Designing a nanobody against an FKBP-type isomerase

The starting design is a 113-residue nanobody that rests its CDR1 and CDR2 loops on an FKBP-type peptidyl-prolyl cis-trans isomerase from Ellagibacter. Every structure and binding effect here is computed, not measured.

Target: MLERGQKVAINYAGWLEDGTEFVNTWLVPDSATITIGASGLLPAFEEQLLPMENGTRRTFSIPCEKAYGAYDPAGVISVAADTFPHASELPIGQYIEFSIPGGKARAKVLAIEDGQVLFDTNHELAGHNLSFEVELVDDGTTTALEAEGSSTGCGCNRLRESLGKCDCDHGHAHH

Starting design: EVQLVESGGGVVQPGGSLRLSCVASRIPFFPNDRAWYRQTPGNQRDWLATISPLGSAFYADSVKGRFTVSRDNAKNTVYLQMNSLRPEDTALYYCRDLENGYWGQGTLVTVSS

Computed backbone of the complex, before any changes:
């Protein structure tokens, strides 16, 4: 079991339900170094690392409630168009940032109708479950497993293979 | 240890261009908001641009149309393309991890004839 404060090296890739890949550390030679409990990772992601052993891979999903949040239909709000200079120029289908007391807010412009601007104030990743594949490359205890390699060295993982994004041409004879 | 490292600063003529990079050294991150700021002598750091995890970009009015922020999540890198540079753009340029509040050490941009 990995412990709080332990420095480990991992590789990981993440994707949305529609197959959109939003991170992939296998695309570079170096693995990610993290400190358990101190790296700013999602708590639910970090919990999946704890039982891992050196050189193993794990695939898991984090429900949106434990990631960026569930989609909230009440987050769609209506604001009078005359509150905005040049409201007719707002980019429908895109996010804007605007000033509020205490900072900035972000919303997607859904429509401009009947003197109102309809905004979606949900985070862009709200309602998305996150899927991951993770490899524990080095648990920080020894280098005994360093020579095993956990990937082909070409940035391939299960997601990239299923999407046809593996472009490695090294031939393993067992194909 | 998490660090943001800016590069690409330098001296350029008015009307010139520079591309700044900011890499998260030694630790990849989950996609989060990254931002660019700059600081001139005697002033507070000014926000310039923000880029969201999925690539939505937001700009201060002072740089809209001249500066473009972009990102390559696989390389843990964000970029700031600066075109049509003016002497007033001379500053220390910083990137920032908005979720965790980390700052880079800055890269100096000097626009002078």
């Amino acid at each position: 079991m990995l412990e709080r404060g332990q420095k480990v090296a991992i590789n990981y890739a993440g994707w949305l339900e529609d197959g959109t890949e939003f991170v992939n550390t296998w695309l570079v030679p170096d693995s990610a170094t993290i400190t358990i409990g101190a790296s700013g990772l999602l708590p639910a992601f970090e919990e999946q690392l704890l039982p891992m052993e050196n050189g193993t891979r794990r695939t898991f999903s984090i429900p949106c409630e434990k990631a960026y949040g569930a989609y909230d239909p009440a987050g769609v709000i209506s604001v009078a168009a005359d509150t905005f200079p040049h409201a007719s120029e707002l980019p429908i289908g895109q996010y804007i940032e605007f000033s509020i007391p205490g900072g900035k807010a972000r919303a997607k412009v859904l429509a401009i109708e009947d003197g109102q601007v309809l905004f979606d104030t949900n985070h862009e990743l709200a309602g998305h479950n996150l899927s991951f594949e993770v490899e524990l490359v080095d648990d920080g205890t020894t280098t005994a497993l360093e020579a095993e390699g956990s990937s082909t060295g070409c940035g391939c993982n299960r997601l990239r293979e299923s999407l046809g994004k593996c472009d490695c041409d090294h031939g393993h004879a067992h194909h | 240890e998490v660090q943001l490292v800016e590069s690409g600063g330098g001296v350029v003529q008015p009307g010139g261009s520079l591309r700044l990079s900011c890499v998260a050294s030694r630790i990849p991150f989950f996609p989060n908001d990254r931002a660019w700021y700059r600081q001139t002598p005697g002033n507070q750091r000014d926000w310039l641009a923000t880029i969201s995890p999925l690539g939505s970009a937001f700009y201060a009015d002072s740089v809209k149309g001249r500066f473009t922020v972009s990102r390559d999540n696989a390389k843990n890198t964000v970029y700031l393309q600066m075109n049509s540079l003016r002497p007033e753009d001379t500053a220390l340029y910083y990137c920032r991890d908005l979720e965790n509040g980390y700052w880079g050490q800055g890269t100096l941009v000097t626009v002078s004839s």

Residues are numbered sequentially along each chain, not by an antibody scheme. In CDR1, Phe29, Phe30 and Pro31 meet the target's aromatic Tyr12, Phe132, Phe22 and Tyr68, while Asp33 forms a salt bridge with target Arg106. In CDR2, Ser52 and Leu54 hydrogen-bond to target Glu124, and Phe58 lies across target strand residues Tyr95, Ile96, Glu97 and Arg106. Each step alters the template, the best design so far, and is judged against it. Substitutions are always in the binder.

Step 1. Problem: Could valine in place of Ile27, glycine in place of Ser56 and tyrosine in place of Phe58 boost affinity? Solution: No, predicted binding falls sharply. No reliable pose emerges, so the cause is unclear, though glycine lacks the side chain that touches target Tyr95. The template stays.

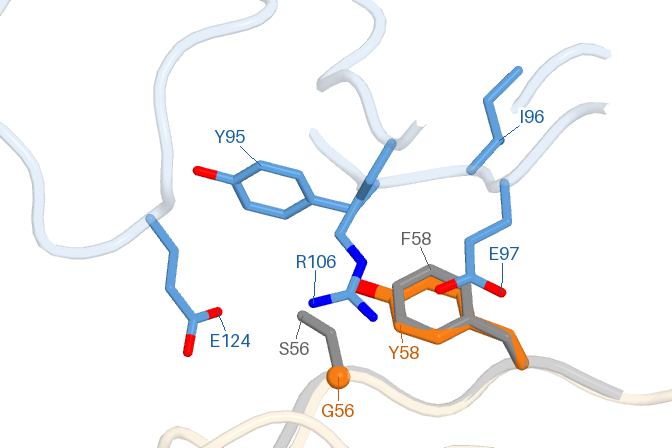
Overlay of Tyr58 and Gly56 near target Tyr95, Glu97 and Arg106, with old side chains gray, new ones orange and target residues blue. Each close-up shows one of several predicted models, with close polar atoms joined by dashes; some don't hold up in repeat predictions, and the text doesn't count them.

Step 2. Problem: True or false: aspartate in place of Ile27, valine in place of Phe29 and isoleucine in place of Phe30 make a weaker binder. Solution: False, it is predicted to be stronger. The pose shifts, and position 27, previously without a steady partner, hydrogen-bonds to target Tyr12. Val29 nestles against target Tyr12, Phe45 and Phe132, while Ile30 moves from target Phe132 to Leu42 and Tyr68. Compact aliphatic side chains may fit this aromatic pocket better. All three substitutions enter the template.

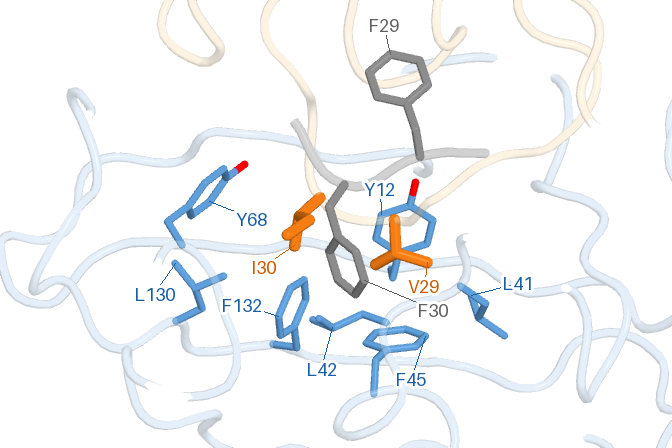
Overlay of Val29 and Ile30 among target Tyr12, Leu42, Phe45, Tyr68 and Phe132.

Step 3. Problem: Do threonine in place of Val29 and asparagine in place of Thr50 weaken or strengthen binding? Solution: They greatly weaken it in the prediction, leaving no dependable pose. Thr50 only grazes target Arg106, whereas Val29 sits among aromatic rings, where a hydroxyl may be costly to bury. Neither is kept.

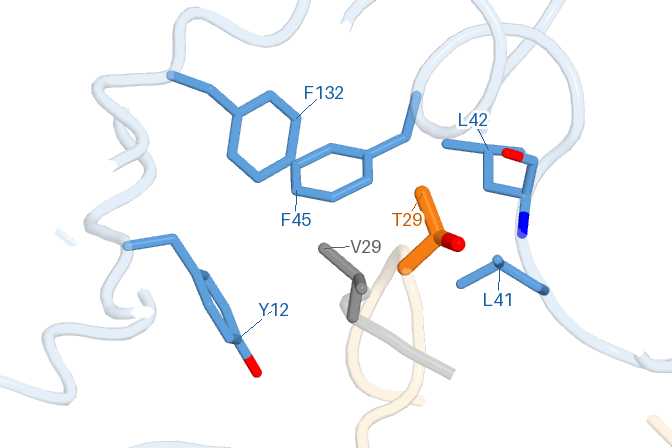
Overlay of Thr29 near target Tyr12, Phe45 and Phe132.

Step 4. Problem: Could glutamate in place of Asp33, threonine in place of Ser52 and tryptophan in place of Phe58 boost affinity? Solution: Yes, predicted binding improves. Glu33 keeps the salt bridge to target Arg106 but gives up a hydrogen bond to target His123. Thr52 retains its bond to target Glu124 and adds packing on target Tyr95. Trp58 extends the contact with target Tyr95 and Arg106 to Ile96 and Glu97, hydrogen-bonding to the latter as phenylalanine cannot. The template takes all three.

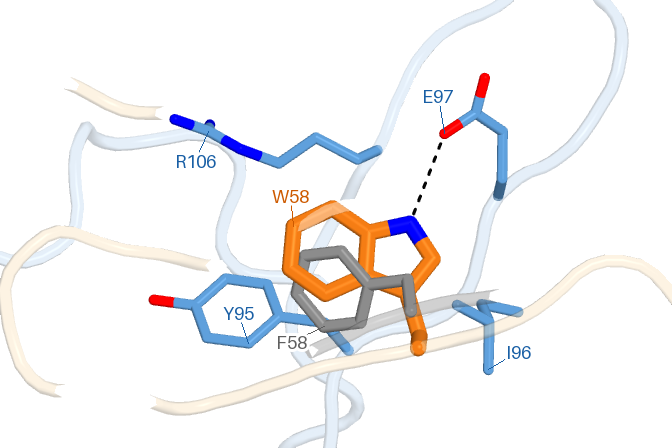
Trp58 against target Tyr95, Ile96, Glu97 and Arg106.

Step 5. Problem: True or false: tyrosine in place of Ile30, serine in place of Thr52 and glycine in place of Pro53 make a weaker binder. Solution: True, much weaker as modelled, with no settled pose. Tyrosine may crowd target Leu42 and Tyr68, while glycine removes the ring touching target His123 and may loosen CDR2. The template stands.

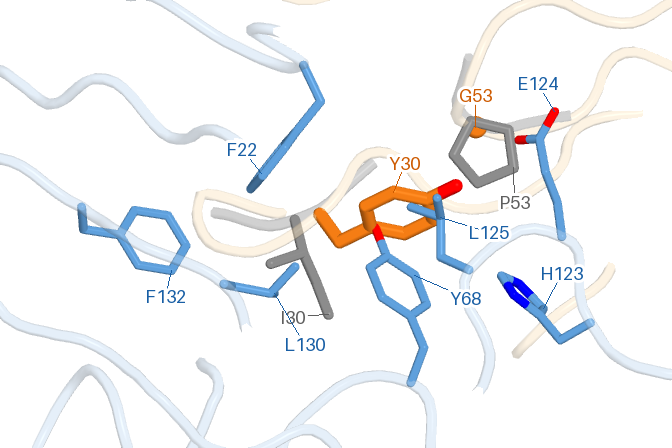
Overlay of Tyr30 and Gly53 near target Tyr68, His123 and Phe132.

Step 6. Problem: Do tyrosine in place of Asp27, alanine in place of Pro28 and lysine in place of Trp58 weaken or strengthen binding? Solution: Predicted binding weakens greatly, and the pose is uncertain. Asp27's bond to target Tyr12 is at stake, and lysine may be repelled by target Arg106. All are dropped.

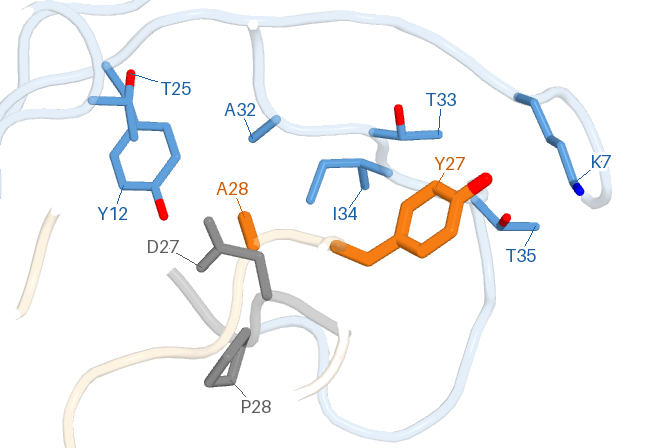
Overlay of Tyr27 and Ala28 near target Tyr12, Ile34 and Thr35.

Step 7. Problem: Could methionine in place of Ile30, valine in place of Leu54 and glycine in place of Ser56 boost affinity? Solution: No, a steep loss is predicted, without a trustworthy pose. Valine may be too short to span target Phe22, Glu124 and Leu125 as leucine does. The template is unchanged.

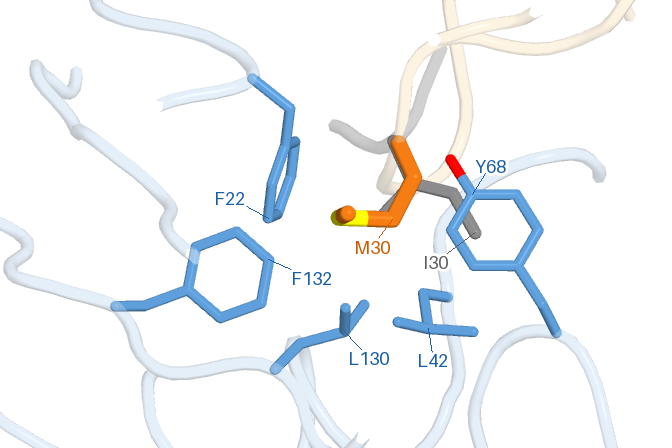
Overlay of Met30 near target Leu42, Tyr68 and Phe132.

Step 8. Problem: True or false: tryptophan in place of Glu33, tyrosine in place of Thr50 and leucine in place of Trp58 make a weaker binder. Solution: True, far weaker by prediction. Trp33 touches target Tyr95 and His123 but forfeits the salt bridge. Leu58 loses target Tyr95, Arg106 and the hydrogen bond to Glu97. Tyr50's new packing on target Arg106 apparently cannot compensate. None is kept.

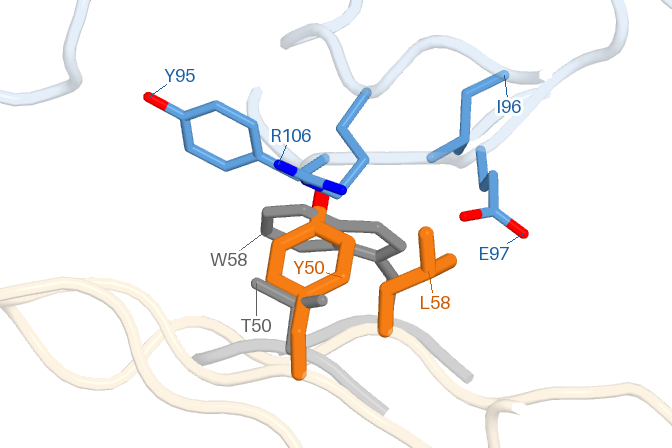
Leu58 and Tyr50 beside target Ile96, Glu97 and Arg106.

Step 9. Problem: Do leucine in place of Ile30, methionine in place of Leu54 and methionine in place of Trp58 weaken or strengthen binding? Solution: Neither; predicted binding is about steady. Leu30 and Met54 preserve their predecessors' contacts, with Leu30 adding target Ala67. Met58 loses target Glu97 but still covers Tyr95, Ile96 and Arg106, so that hydrogen bond seems dispensable. The template stays.

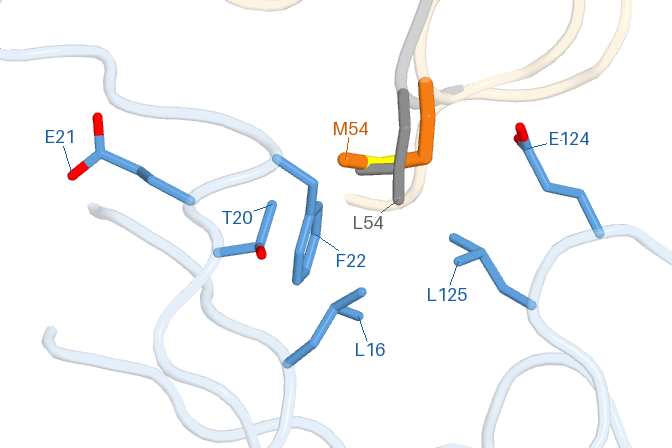
Met54 beside target Phe22, Glu124 and Leu125.

Step 10. Problem: Could asparagine in place of Asp27 and phenylalanine in place of Thr52 boost affinity? Solution: No, computed binding drops heavily. Asn27 still bonds to target Tyr12, but Phe52 has no hydroxyl for target Glu124. Its ring also settles against target Arg106, perhaps displacing Trp58, which loses that contact. Both are discarded.

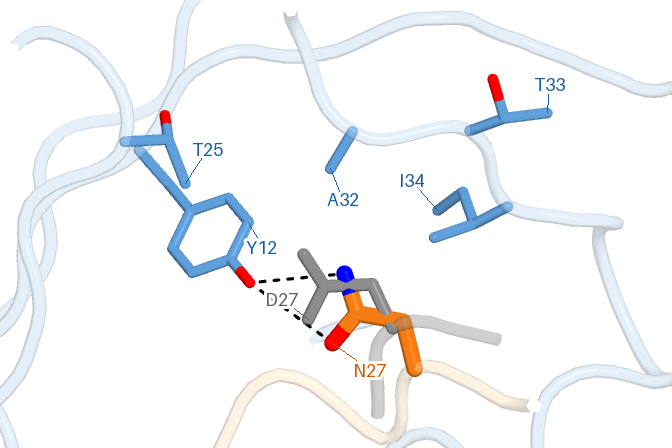
Asn27 near target Tyr12 and Ile34.

Step 11. Problem: True or false: phenylalanine in place of Pro28 and aspartate in place of Glu99 make a weaker binder. Solution: False, the prediction is stronger binding. Phe28 lies against target Gly40, which proline only brushes, and in CDR3, Asp99 keeps the hydrogen bond to target His123. The pose shifts: Arg26 reaches target Ala32, and Asp27 now touches target Ala38 and bonds to the backbone of target Thr35. This reseating of CDR1 may explain the gain. Both join the template.

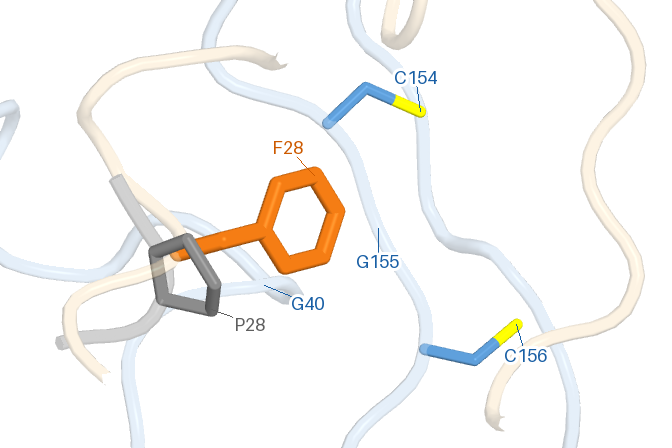
Overlay of Phe28 beside target Gly40.

Step 12. Problem: Do tryptophan in place of Asp27 and glutamate in place of Asp99 weaken or strengthen binding? Solution: They greatly weaken predicted binding. Trp27 trades target Thr35 and Ala38 for Tyr12, Ala32 and Ile34, and the pose shifts, pulling Val29 off target Leu41. Glu99 still bonds to target His123 and served in earlier templates, so tryptophan is the likelier cause. The template holds.

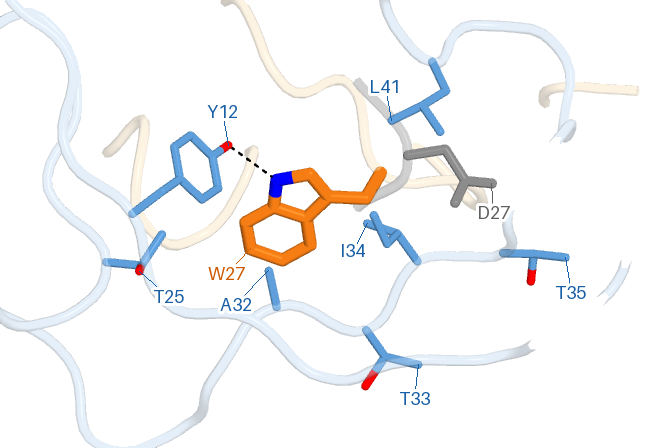
Trp27 among target Tyr12, Ala32, Ile34 and Thr35.

Step 13. Problem: Could serine in place of Phe28 and arginine in place of Leu54 boost affinity? Solution: No, predicted binding is far poorer, with no convincing pose. Serine removes the ring on target Gly40, and arginine's charge may be unwelcome beside target Phe22 and Leu125. Neither is kept.

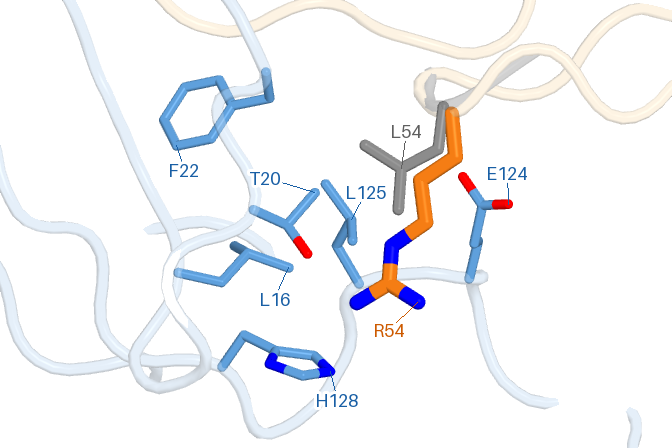
Overlay of Arg54 near target Phe22, Glu124 and Leu125.

Step 14. Problem: True or false: tryptophan in place of Phe28, threonine in place of Val29 and tyrosine in place of Asp99 make a weaker binder. Solution: True, it is expected to be much weaker. The nanobody docks differently: Trp28 moves to target Ile100, Tyr99 leaves target His123 for Glu97, Lys104 and Arg106, and Thr29 abandons the aromatic pocket. As in step 3, a polar residue may not suit that pocket. The template remains.

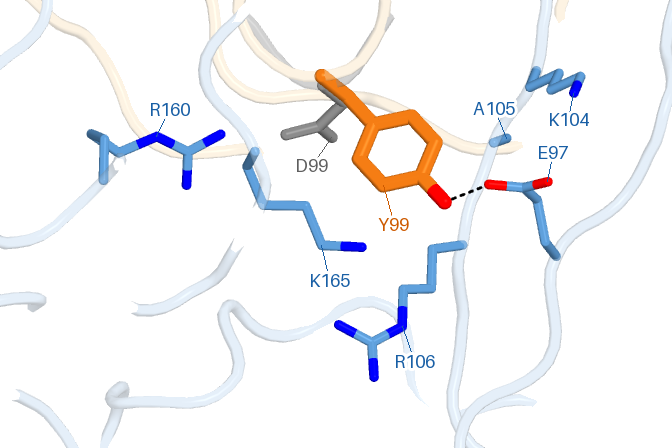
Overlay of Tyr99 near target Glu97, Lys104 and Arg106.

Step 15. Problem: Do asparagine in place of Thr50 and valine in place of Leu54 weaken or strengthen binding? Solution: They sharply weaken modelled binding, and no firm pose appears. Thr50 hardly meets the target, which points toward the shorter side chain at 54, but both substitutions appear in earlier losses and neither is tested alone. Both are dropped.

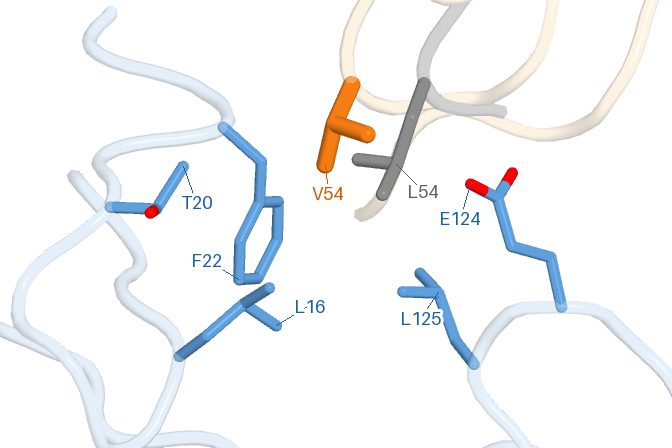
Val54 near target Thr20, Phe22 and Leu125.

Step 16. Problem: Could arginine in place of Pro53 and valine in place of Tyr102 boost affinity? Solution: No, a large loss is predicted, with the pose unresolved. Pro53 fits against target His123 and Leu125 and may stiffen CDR2. Tyr102 has no lasting target contact, so contacts cannot explain any part it plays. The template stays.

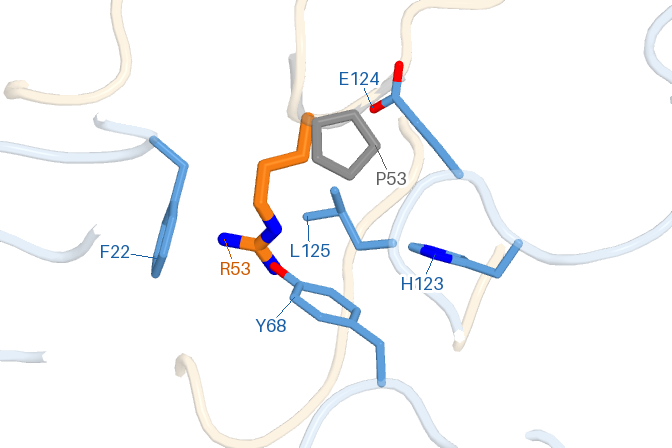
Overlay of Arg53 near target His123, Glu124 and Leu125.

The best design comes from step 11 and carries the substitutions of steps 2, 4 and 11. It is predicted to bind far better than the start, with a confidently modelled interface.

Final design: EVQLVESGGGVVQPGGSLRLSCVASRDFVIPNERAWYRQTPGNQRDWLATITPLGSAWYADSVKGRFTVSRDNAKNTVYLQMNSLRPEDTALYYCRDLDNGYWGQGTLVTVSS

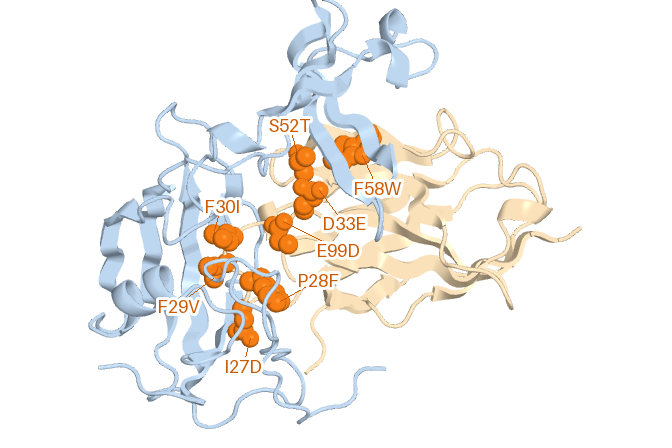
The final complex, with the target pale blue, the binder pale orange and side chains that differ from the start as orange spheres.

Because substitutions come in groups, individual preferences are inferences. In CDR1, the predictions favor aliphatic residues in the target's aromatic pocket: valine at 29 and isoleucine or leucine at 30. They also favor aspartate at 27 by target Thr35, phenylalanine at 28 over target Gly40, and an acid at 33 for target Arg106.

In CDR2, they favor a small hydroxyl side chain at 52 for target Glu124, proline at 53, leucine or methionine at 54 against target Phe22 and Leu125, and tryptophan, or perhaps methionine, at 58 across target Tyr95, Ile96 and Arg106. In CDR3, an acid at 99 suits target His123.

The predictions argue against large rings at 27, 33 or 52, threonine at 29, replacing Thr50 or Pro53, valine or arginine at 54, glycine at 56, and lysine or leucine at 58.